The binder covers a largely helical surface of the bacterial ribonuclease VapC, where aromatic and aliphatic side chains lie among arginines, glutamates and aspartates.

Target sequence: MRVVFADAAYWIALWNPRDAMHERALAVAARLGSAAVVTTQVVLFEALNFMAGMGEFRRLFAARMVRDLEDNPDLEIVPQTDAQFRSAVERYADRPDQRWGLTDCASFLLMEQRNITEALTHDRDFEQAGFTALLRRGQ

The starting minibinder, 78 residues long: MKKKYRYGELLFEQAKEYLKDLPKEIKEDLSFVITGFITNRYPKLSKEAIEYVYKKHGLKVNFTLYDIHLEVSEEVEK

Computed backbone of the complex, before any changes:
Amino acid sequence: MRVVFADAAYWIALWNPRDAMHERALAVAARLGSAAVVTTQVVLFEALNFMAGMGEFRRLFAARMVRDLEDNPDLEIVPQTDAQFRSAVERYADRPDQRWGLTDCASFLLMEQRNITEALTHDRDFEQAGFTALLRRGQ
Amino acid sequence: MKKKYRYGELLFEQAKEYLKDLPKEIKEDLSFVITGFITNRYPKLSKEAIEYVYKKHGLKVNFTLYDIHLEVSEEVEK
């Protein structure tokens, strides 16, 4: 079974029709088939924070969509733990040569632990960390 | 699963055709709704979102997008 990681850039591109990657994200999502999707609470924090200023309709239904994701058997929302936070800070400190944010460091560690190599994102940082960025392919 | 791949691809294609001539603000809101069909697979929420969109814009509720979802679902089940 194919497993892919969903980054905040993916959720934002899907939920914001004015995002430059909106149609690309939607097309990629439509073609995932039976792939399992893994995302994190911290990723969803970032995505929903971005949506906060987009009006009543988007705020309400983005939140409802997240609640419904908890019932989707093909999708996992990994909860934030103290251990994950501390490990992410360590990775952040270990790569002073990079510009990776803390959320990305946490995501990379999770992907490594789960042997996930593909991410739903257009963020070059995922490629720099050695992963496939699915929103950047098939331009 | 083959059926899930076919559903997403057919829904995206048919929904995009339906949306292409709609006013920009309605198209944008319904593009957001399409994510609910594709990512959550819970049509009740998406039907509620469609109702909200048309009422928000002062229009008679139109369930064409929901009907596309149903038609694609039946086609894929064959």
């Amino acid at each position: 079974m194919r497993v892919v990681f969903a980054d905040a850039a993916y959720w934002i591109a899907l939920w914001n029709p004015r995002d430059a990657m909106h149609e690309r994200a939607l097309a990629v999502a439509a073609r995932l088939g039976s792939a399992a999707v893994v995302t994190t609470q911290v990723v969803l924090f970032e995505a929903l924070n971005f949506m906060a200023g987009m009006g009543e309709f988007r705020r309400l239904f983005a939140a409802r969509m997240v609640r419904d994701l908890e019932d989707n058997p093909d999708l996992e929302i990994v909860p934030q733990t103290d251990a994950q936070f501390r490990s992410a800070v360590e990775r952040y400190a270990d790569r002073p040569d990079q510009r990776w944010g803390l959320t990305d460091c946490a995501s990379f560690l999770l992907m490594e632990q789960r042997n996930i190599t593909e991410a739903l994102t257009h963020d070059r940082d995922f490629e720099q960390a050695g992963f496939t960025a699915l929103l950047r392919r098939g331009q | 699963m083959k059926k899930k791949y076919r559903y997403g691809e057919l829904l995206f294609e048919q929904a995009k055709e339906y949306l292409k001539d709609l006013p920009k603000e309605i198209k944008e809101d319904l593009s957001f709704v399409i994510t609910g069909f594709i990512t959550n697979r819970y049509p009740k929420l998406s039907k509620e979102a469609i109702e909200y969109v048309y009422k928000k814009h002062g229009l008679k509720v139109n369930f064409t997008l929901y009907d596309i979802h149903l038609e694609v679902s039946e086609e894929v089940e064959k």

All structures and binding effects described here were computed, and none was measured. Each mutation was made in the binder, on the best design so far, and judged against that design.

## Tyr52 to glutamate

The first mutant had glutamate in place of Tyr52, which hydrogen-bonded from helix 3 to the target's Glu56 and lay against Phe57, Leu60 and Phe61. Predicted affinity was far lower. No reliable binding arrangement emerged, plausibly because the mutation put a negative charge beside Glu56.

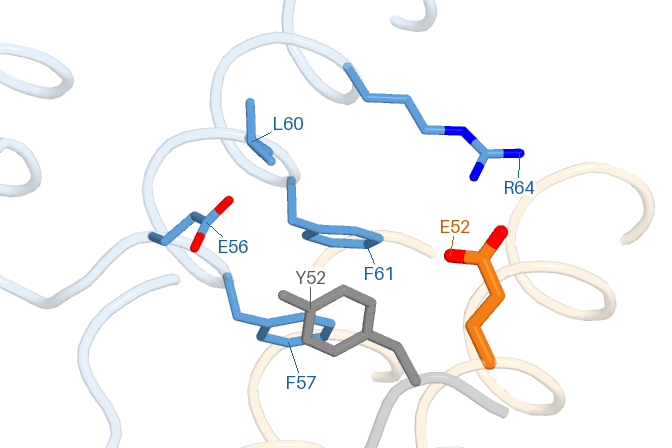
Glutamate (orange) in place of Tyr52 (gray), with target residues in blue, including Glu56, Phe57 and Phe61. Here and below, any dashes link polar atoms that lie close in one sampled model; the description keeps to bonds found in a majority of the models.

## Lys56 to phenylalanine

Phenylalanine went in place of Lys56, a helix 3 residue that only grazed the target's Phe57. The modelled interaction got much weaker, and the binder's position became uncertain. So slight an original contact does not explain the loss.

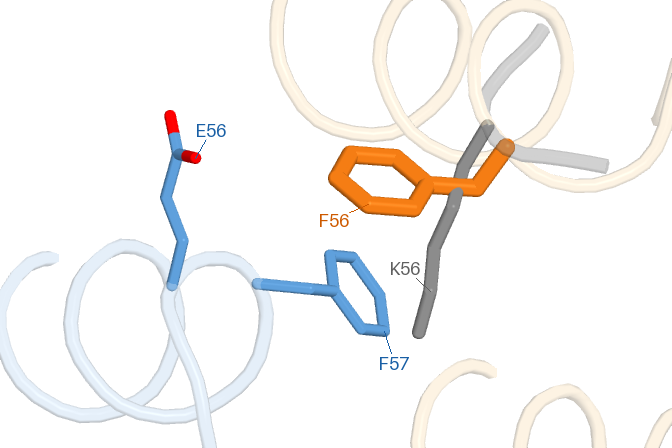
Phenylalanine in place of Lys56, overlaid on the earlier pose, with target Glu56 and Phe57.

## Phe32 to aspartate

Next came aspartate in place of Phe32, whose ring reached from helix 2 among the target's Trp15, Phe57, Arg58, Phe61, Ala62 and Met65. This was predicted to weaken binding greatly. There was no convincing complex, probably because a short carboxylate cannot fill this mostly nonpolar pocket and is costly to strip of water.

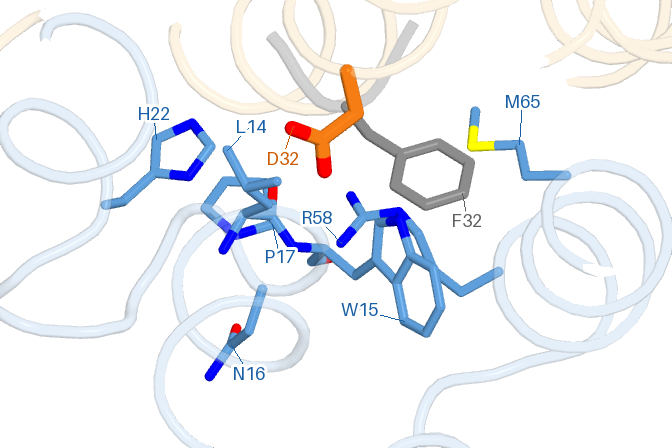
Aspartate in place of Phe32, overlaid on the earlier pose, with target Trp15, Arg58 and Met65.

## Leu45 to isoleucine

This mutant carried isoleucine in place of Leu45, which rested on the target's Phe61, Arg64 and Met65. It was a far poorer predicted binder, with no dependable placement. The side chains are equal in size, so shape was the likely cause: isoleucine branches nearer the backbone and may fit this part of helix 3 badly.

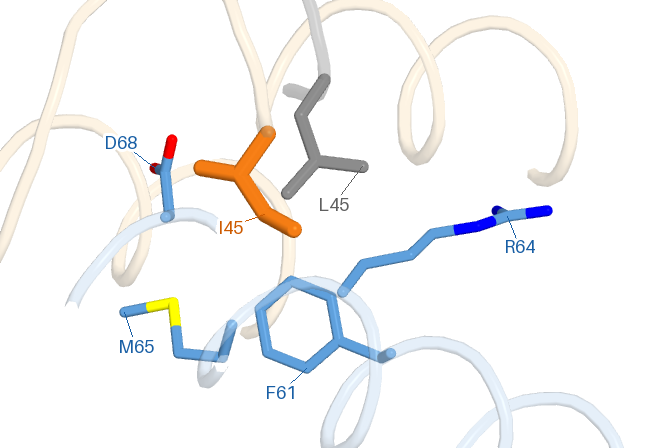
Isoleucine in place of Leu45, with target Phe61, Arg64, Met65 and Asp68.

## Ile38 to asparagine

Asparagine was tried in place of Ile38, the helix 2 residue covering the target's Ala29 and Ala30. The mutation was predicted to be very harmful, leaving the bound geometry unresolved. Alanine methyl groups offer an amide no hydrogen bonds, so presumably nothing repaid the lost hydrophobic contact.

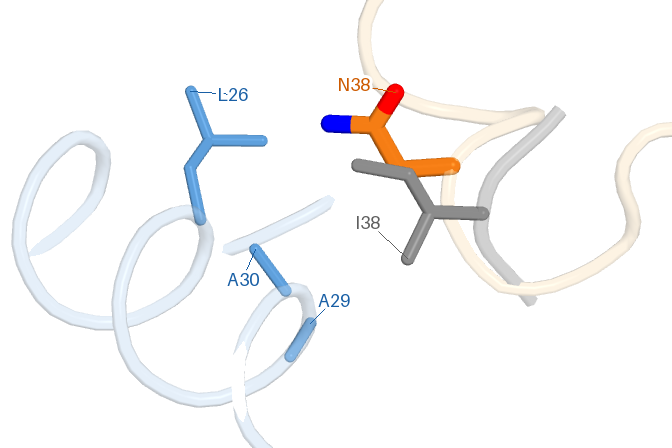
Asparagine in place of Ile38, with target Leu26, Ala29 and Ala30.

## Thr39 to valine

One residue along, valine went in place of Thr39, whose backbone hydrogen-bonded to the target's Asn72. The modelled interaction got stronger, and the mutation was carried forward. Valine kept that bond and also met the target's Trp11. Exchanging a hydroxyl for a methyl preserves the shape, and probably suited the nonpolar surroundings better.

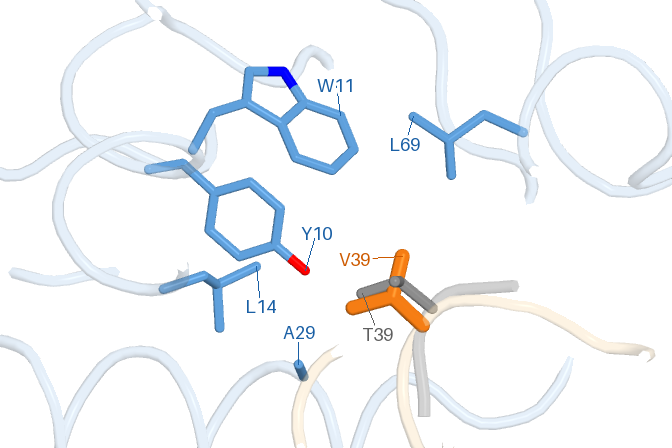
Valine in place of Thr39, with target Trp11, Leu14 and Leu69.

## Lys2 to aspartate

Near the binder's amino terminus, aspartate was put in place of Lys2, which just brushed the target's Ser34. Predicted affinity was higher, making this the best design so far. Asp2 had no lasting contact. Elsewhere, binder Glu9 gained a backbone-to-backbone hydrogen bond with target Ala30, while binder Lys4 lost its salt bridge to target Asp74. These shifts do not clearly account for the gain.

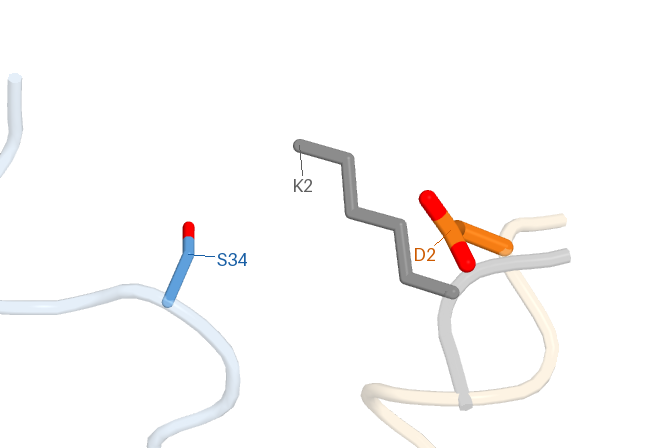
Aspartate in place of Lys2, with target Ser34.

## Phe32 to asparagine

This mutant had asparagine in place of Phe32, the ring seated among the target's Trp15, Phe57, Phe61 and Met65. It was a much poorer predicted binder and could not be placed with confidence. Since a neutral amide fared like aspartate, losing the large hydrophobic ring probably mattered regardless of charge.

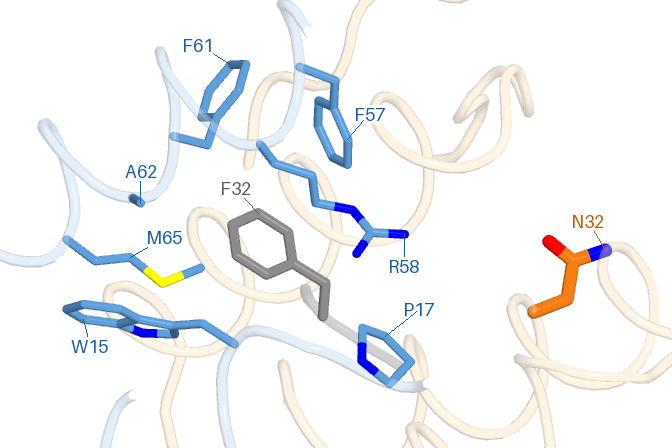
Asparagine in place of Phe32, overlaid on the earlier pose, with target Trp15, Phe57, Phe61 and Met65.

## Glu28 to phenylalanine

Phenylalanine was tried in place of Glu28, which lay against the target's Pro17 and Arg18 and formed a salt bridge with the arginine. The modelled interaction got far weaker, and no clear complex remained. A ring apparently could not substitute for the charge pairing with this target loop.

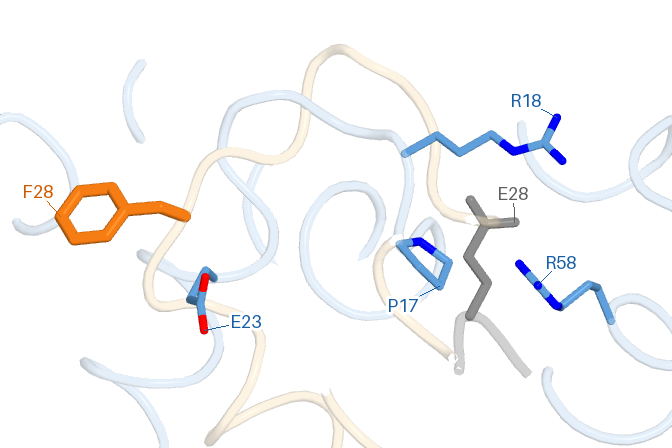
Phenylalanine in place of Glu28, overlaid on the earlier pose, with target Pro17 and Arg18.

## Asp29 to phenylalanine

Next was phenylalanine in place of Asp29, which touched the target's Phe57 and made a salt bridge with Arg58. Predicted affinity fell steeply, with no trustworthy arrangement to inspect. The likeliest cost was depriving Arg58 of its acidic partner.

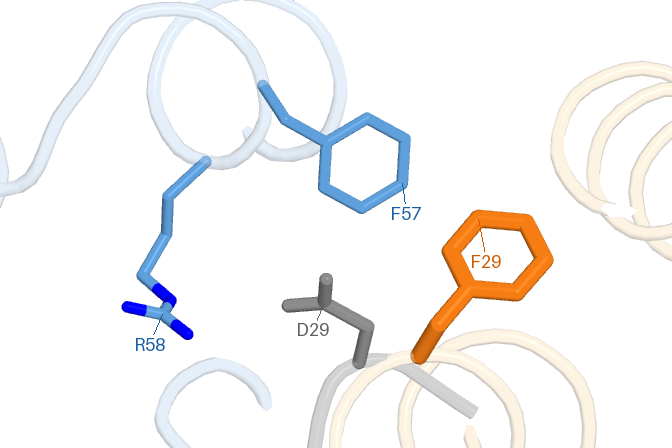
Phenylalanine in place of Asp29, with target Phe57 and Arg58.

## Glu48 to lysine

On helix 3, lysine went in place of Glu48, the salt-bridge partner of the target's Arg64. The mutation was predicted to weaken binding severely. Lys48 hardly reached Arg64, and contacts shifted elsewhere: binder Glu13 paired with target Arg31, but binder Val39 lost its bond to target Asn72, and binder Asn40 its contact with target Asp68. In this design, the charge reversal may have unsettled the wider interface.

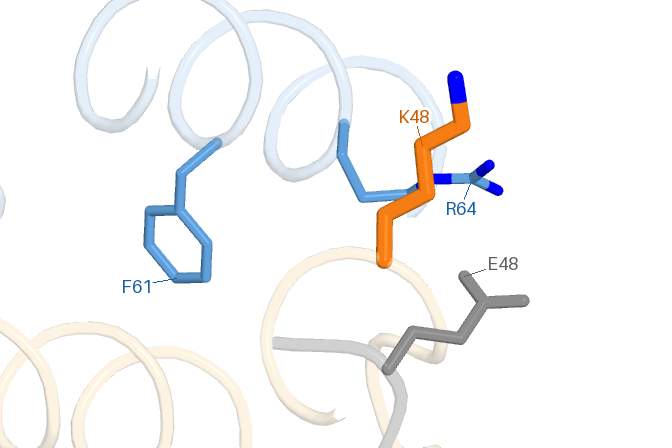
Lysine in place of Glu48, with target Phe61 and Arg64.

## Tyr5 to glutamine

On helix 1, glutamine was put in place of Tyr5, which lay over the target's Gly33 and Ser34. The mutant was a better predicted binder and became the best design so far. Gln5 settled against target Arg31, while binder Asp2 now touched Gly33 and hydrogen-bonded to the backbone and side chain of Ser34. Binder Glu9 lost its bond to target Ala30. Removing the ring may have let Asp2 reach the loop.

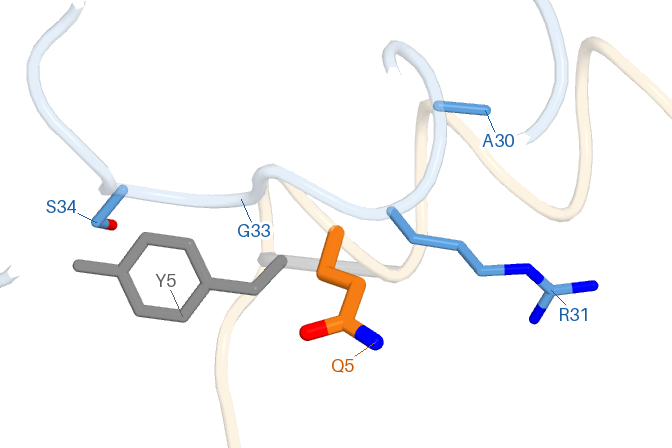
Glutamine in place of Tyr5, with target Arg31, Gly33 and Ser34.

## Gly36 to isoleucine

Isoleucine went in place of Gly36, a helix 2 residue in faint contact with the target's Met65. This was predicted to be highly harmful, and the binder found no well-defined seat. Glycine probably lets the helix approach closely, leaving too little room for a branched side chain.

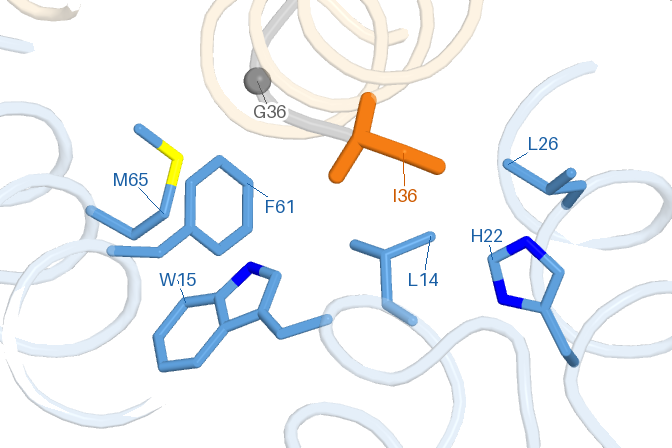
Isoleucine in place of Gly36, with target Leu14, Trp15 and Met65.

## Tyr42 to asparagine

In the loop after helix 2, asparagine was tried in place of Tyr42, which by then had no persistent target contact. The mutation was predicted to strengthen binding and was kept. Asn42 lay against target Asp68 and hydrogen-bonded to it, while binder Ile34 met target Leu26 and binder Thr35 met target Met65. A short hydrogen-bond donor seems well matched to the nearby carboxylate.

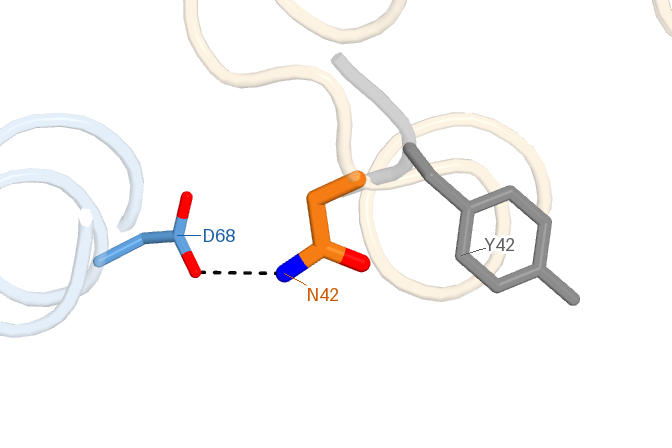
Asparagine in place of Tyr42, with target Asp68.

## Asp29 to lysine

This mutant carried lysine in place of Asp29, still resting on the target's Phe57 and paired with Arg58. Predicted affinity was much lower, and the docking was uncertain. As with phenylalanine, the missing salt bridge was the probable cause, perhaps compounded here by repulsion from the arginine.

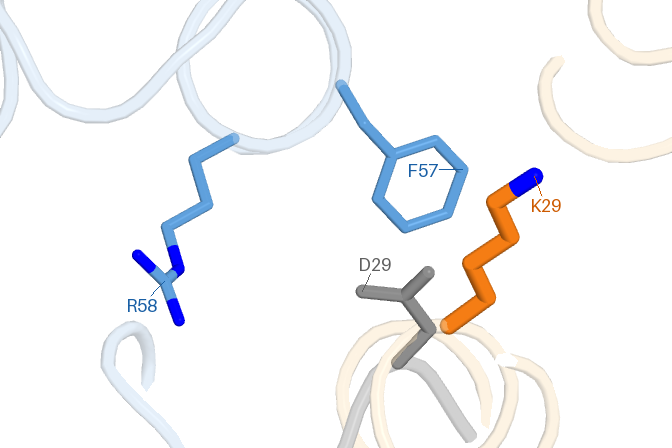
Lysine in place of Asp29, with target Phe57 and Arg58.

## Tyr52 to lysine

Lysine was put in place of Tyr52, which hydrogen-bonded to the target's Glu56 and covered Phe57, Leu60 and Phe61. The modelled interaction was about as strong as before, and tyrosine stayed. Lys52 lost the hydrogen bond but lay along both phenylalanines, and binder Lys56 also met target Phe57. The ring thus seemed dispensable, suggesting that glutamate had suffered from its charge or shorter hydrocarbon stem, although it was tested in an earlier design.

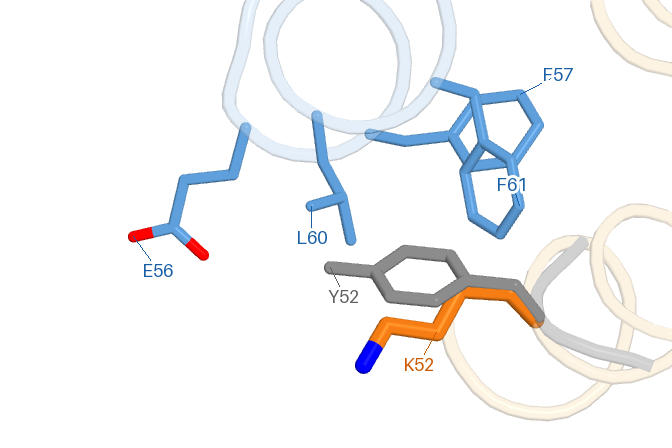
Lysine in place of Tyr52, with target Glu56, Phe57, Leu60 and Phe61.

## Ser73 to isoleucine

On helix 4, isoleucine went in place of Ser73, which had no stable contact with the target. Predicted affinity was essentially unchanged, and the mutation was not kept. Isoleucine did not engage the target either, which probably explains the indifference, though binder Asp2 lost its packing against target Ser34.

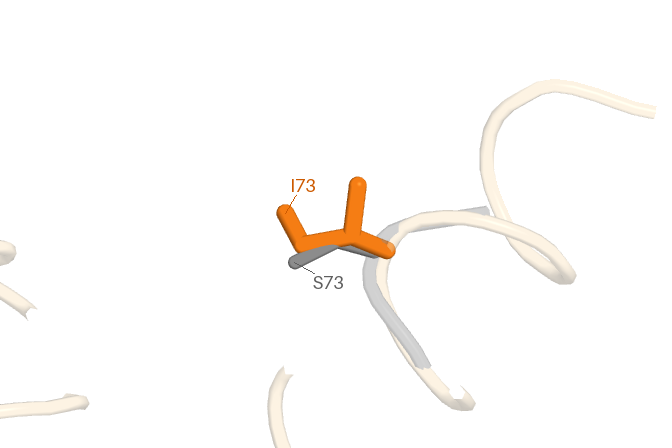
Isoleucine in place of Ser73, with no target residue near enough to draw.

## Glu48 to lysine, with Gln5 and Asn42

Lysine in place of Glu48 was tried again, now in a binder carrying Gln5 and Asn42, where the glutamate still paired with the target's Arg64. It was predicted to be harmless, but brought no gain and was not adopted. Lys48 only skimmed target Phe61, and the other contacts held. The intervening mutations may have made the interface less dependent on this salt bridge.

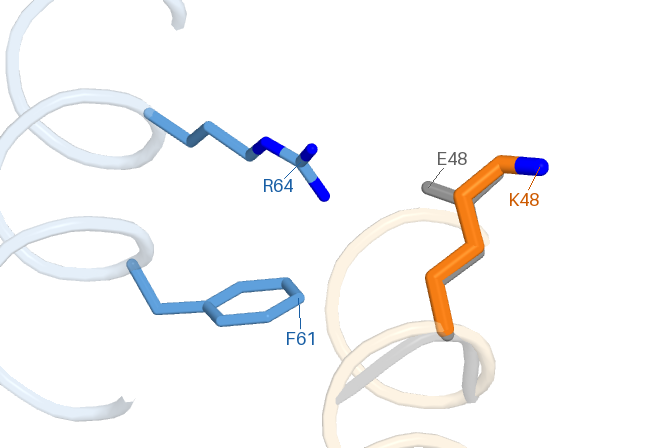
Lysine in place of Glu48, shown beside target Phe61 and Arg64.

## Phe12 to aspartate

Aspartate went in place of Phe12, which leaned from helix 1 on the target's Glu23, Leu26 and Ala27. The mutant was a comparable predicted binder, and phenylalanine was retained. Asp12 made only glancing contact with target Leu26, Ala27 and Ala30. Binder Lys16 lost its salt bridge to target Glu23, while binder Ser31 met target Pro17. This stretch of helix 1 apparently contributed less than its contacts suggested.

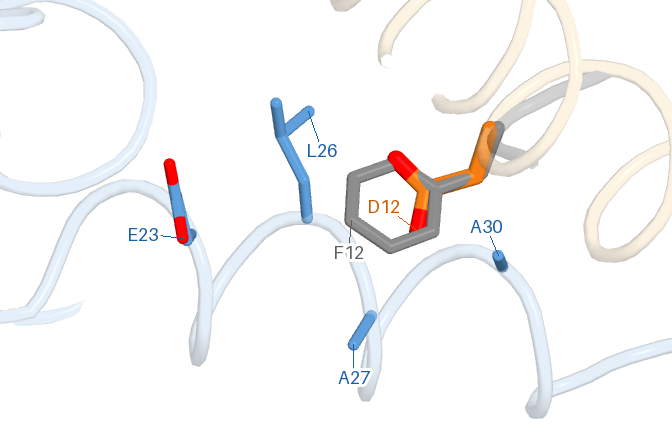
Aspartate in place of Phe12, with target Glu23, Leu26, Ala27 and Ala30.

## What the target wants from a binder

The best design overall combined aspartate in place of Lys2, glutamine in place of Tyr5, valine in place of Thr39 and asparagine in place of Tyr42. It was a far better predicted binder than the start, with a confidently modelled interface.

Its sequence: MDKKQRYGELLFEQAKEYLKDLPKEIKEDLSFVITGFIVNRNPKLSKEAIEYVYKKHGLKVNFTLYDIHLEVSEEVEK

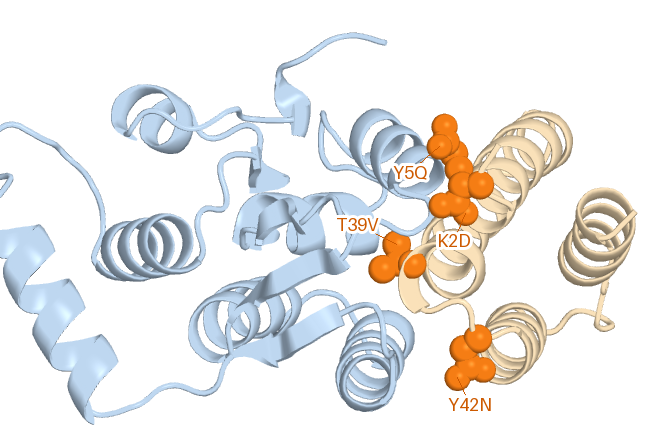
The final complex, with the target pale blue, the binder pale orange and side chains that differ from the start as orange spheres.

The predictions favor a hydrophobic core on binder helices 2 and 3: Phe32 in the pocket lined by the target's Trp15, Phe57, Phe61 and Met65, Ile38 over target Ala29 and Ala30, Val39 against target Trp11 and Leu14, and Leu45 on target Phe61 and Met65. Around it, they favor acids at binder positions 28 and 29 facing target Arg18 and Arg58, a short hydrogen-bond donor at 42 facing target Asp68, and the binder's Asp2 and Gln5 beside target Ser34 and Arg31.

They argue against small polar residues at binder positions 32 and 38, bulk at 36, isoleucine at 45, an acid at 52 and phenylalanine at 56. Positions 12 and 73 each tolerated the one mutation tried, and 52 tolerated lysine. Lysine at 48 was tolerated only in the later design, so the predictions leave glutamate as the safer partner for the target's Arg64.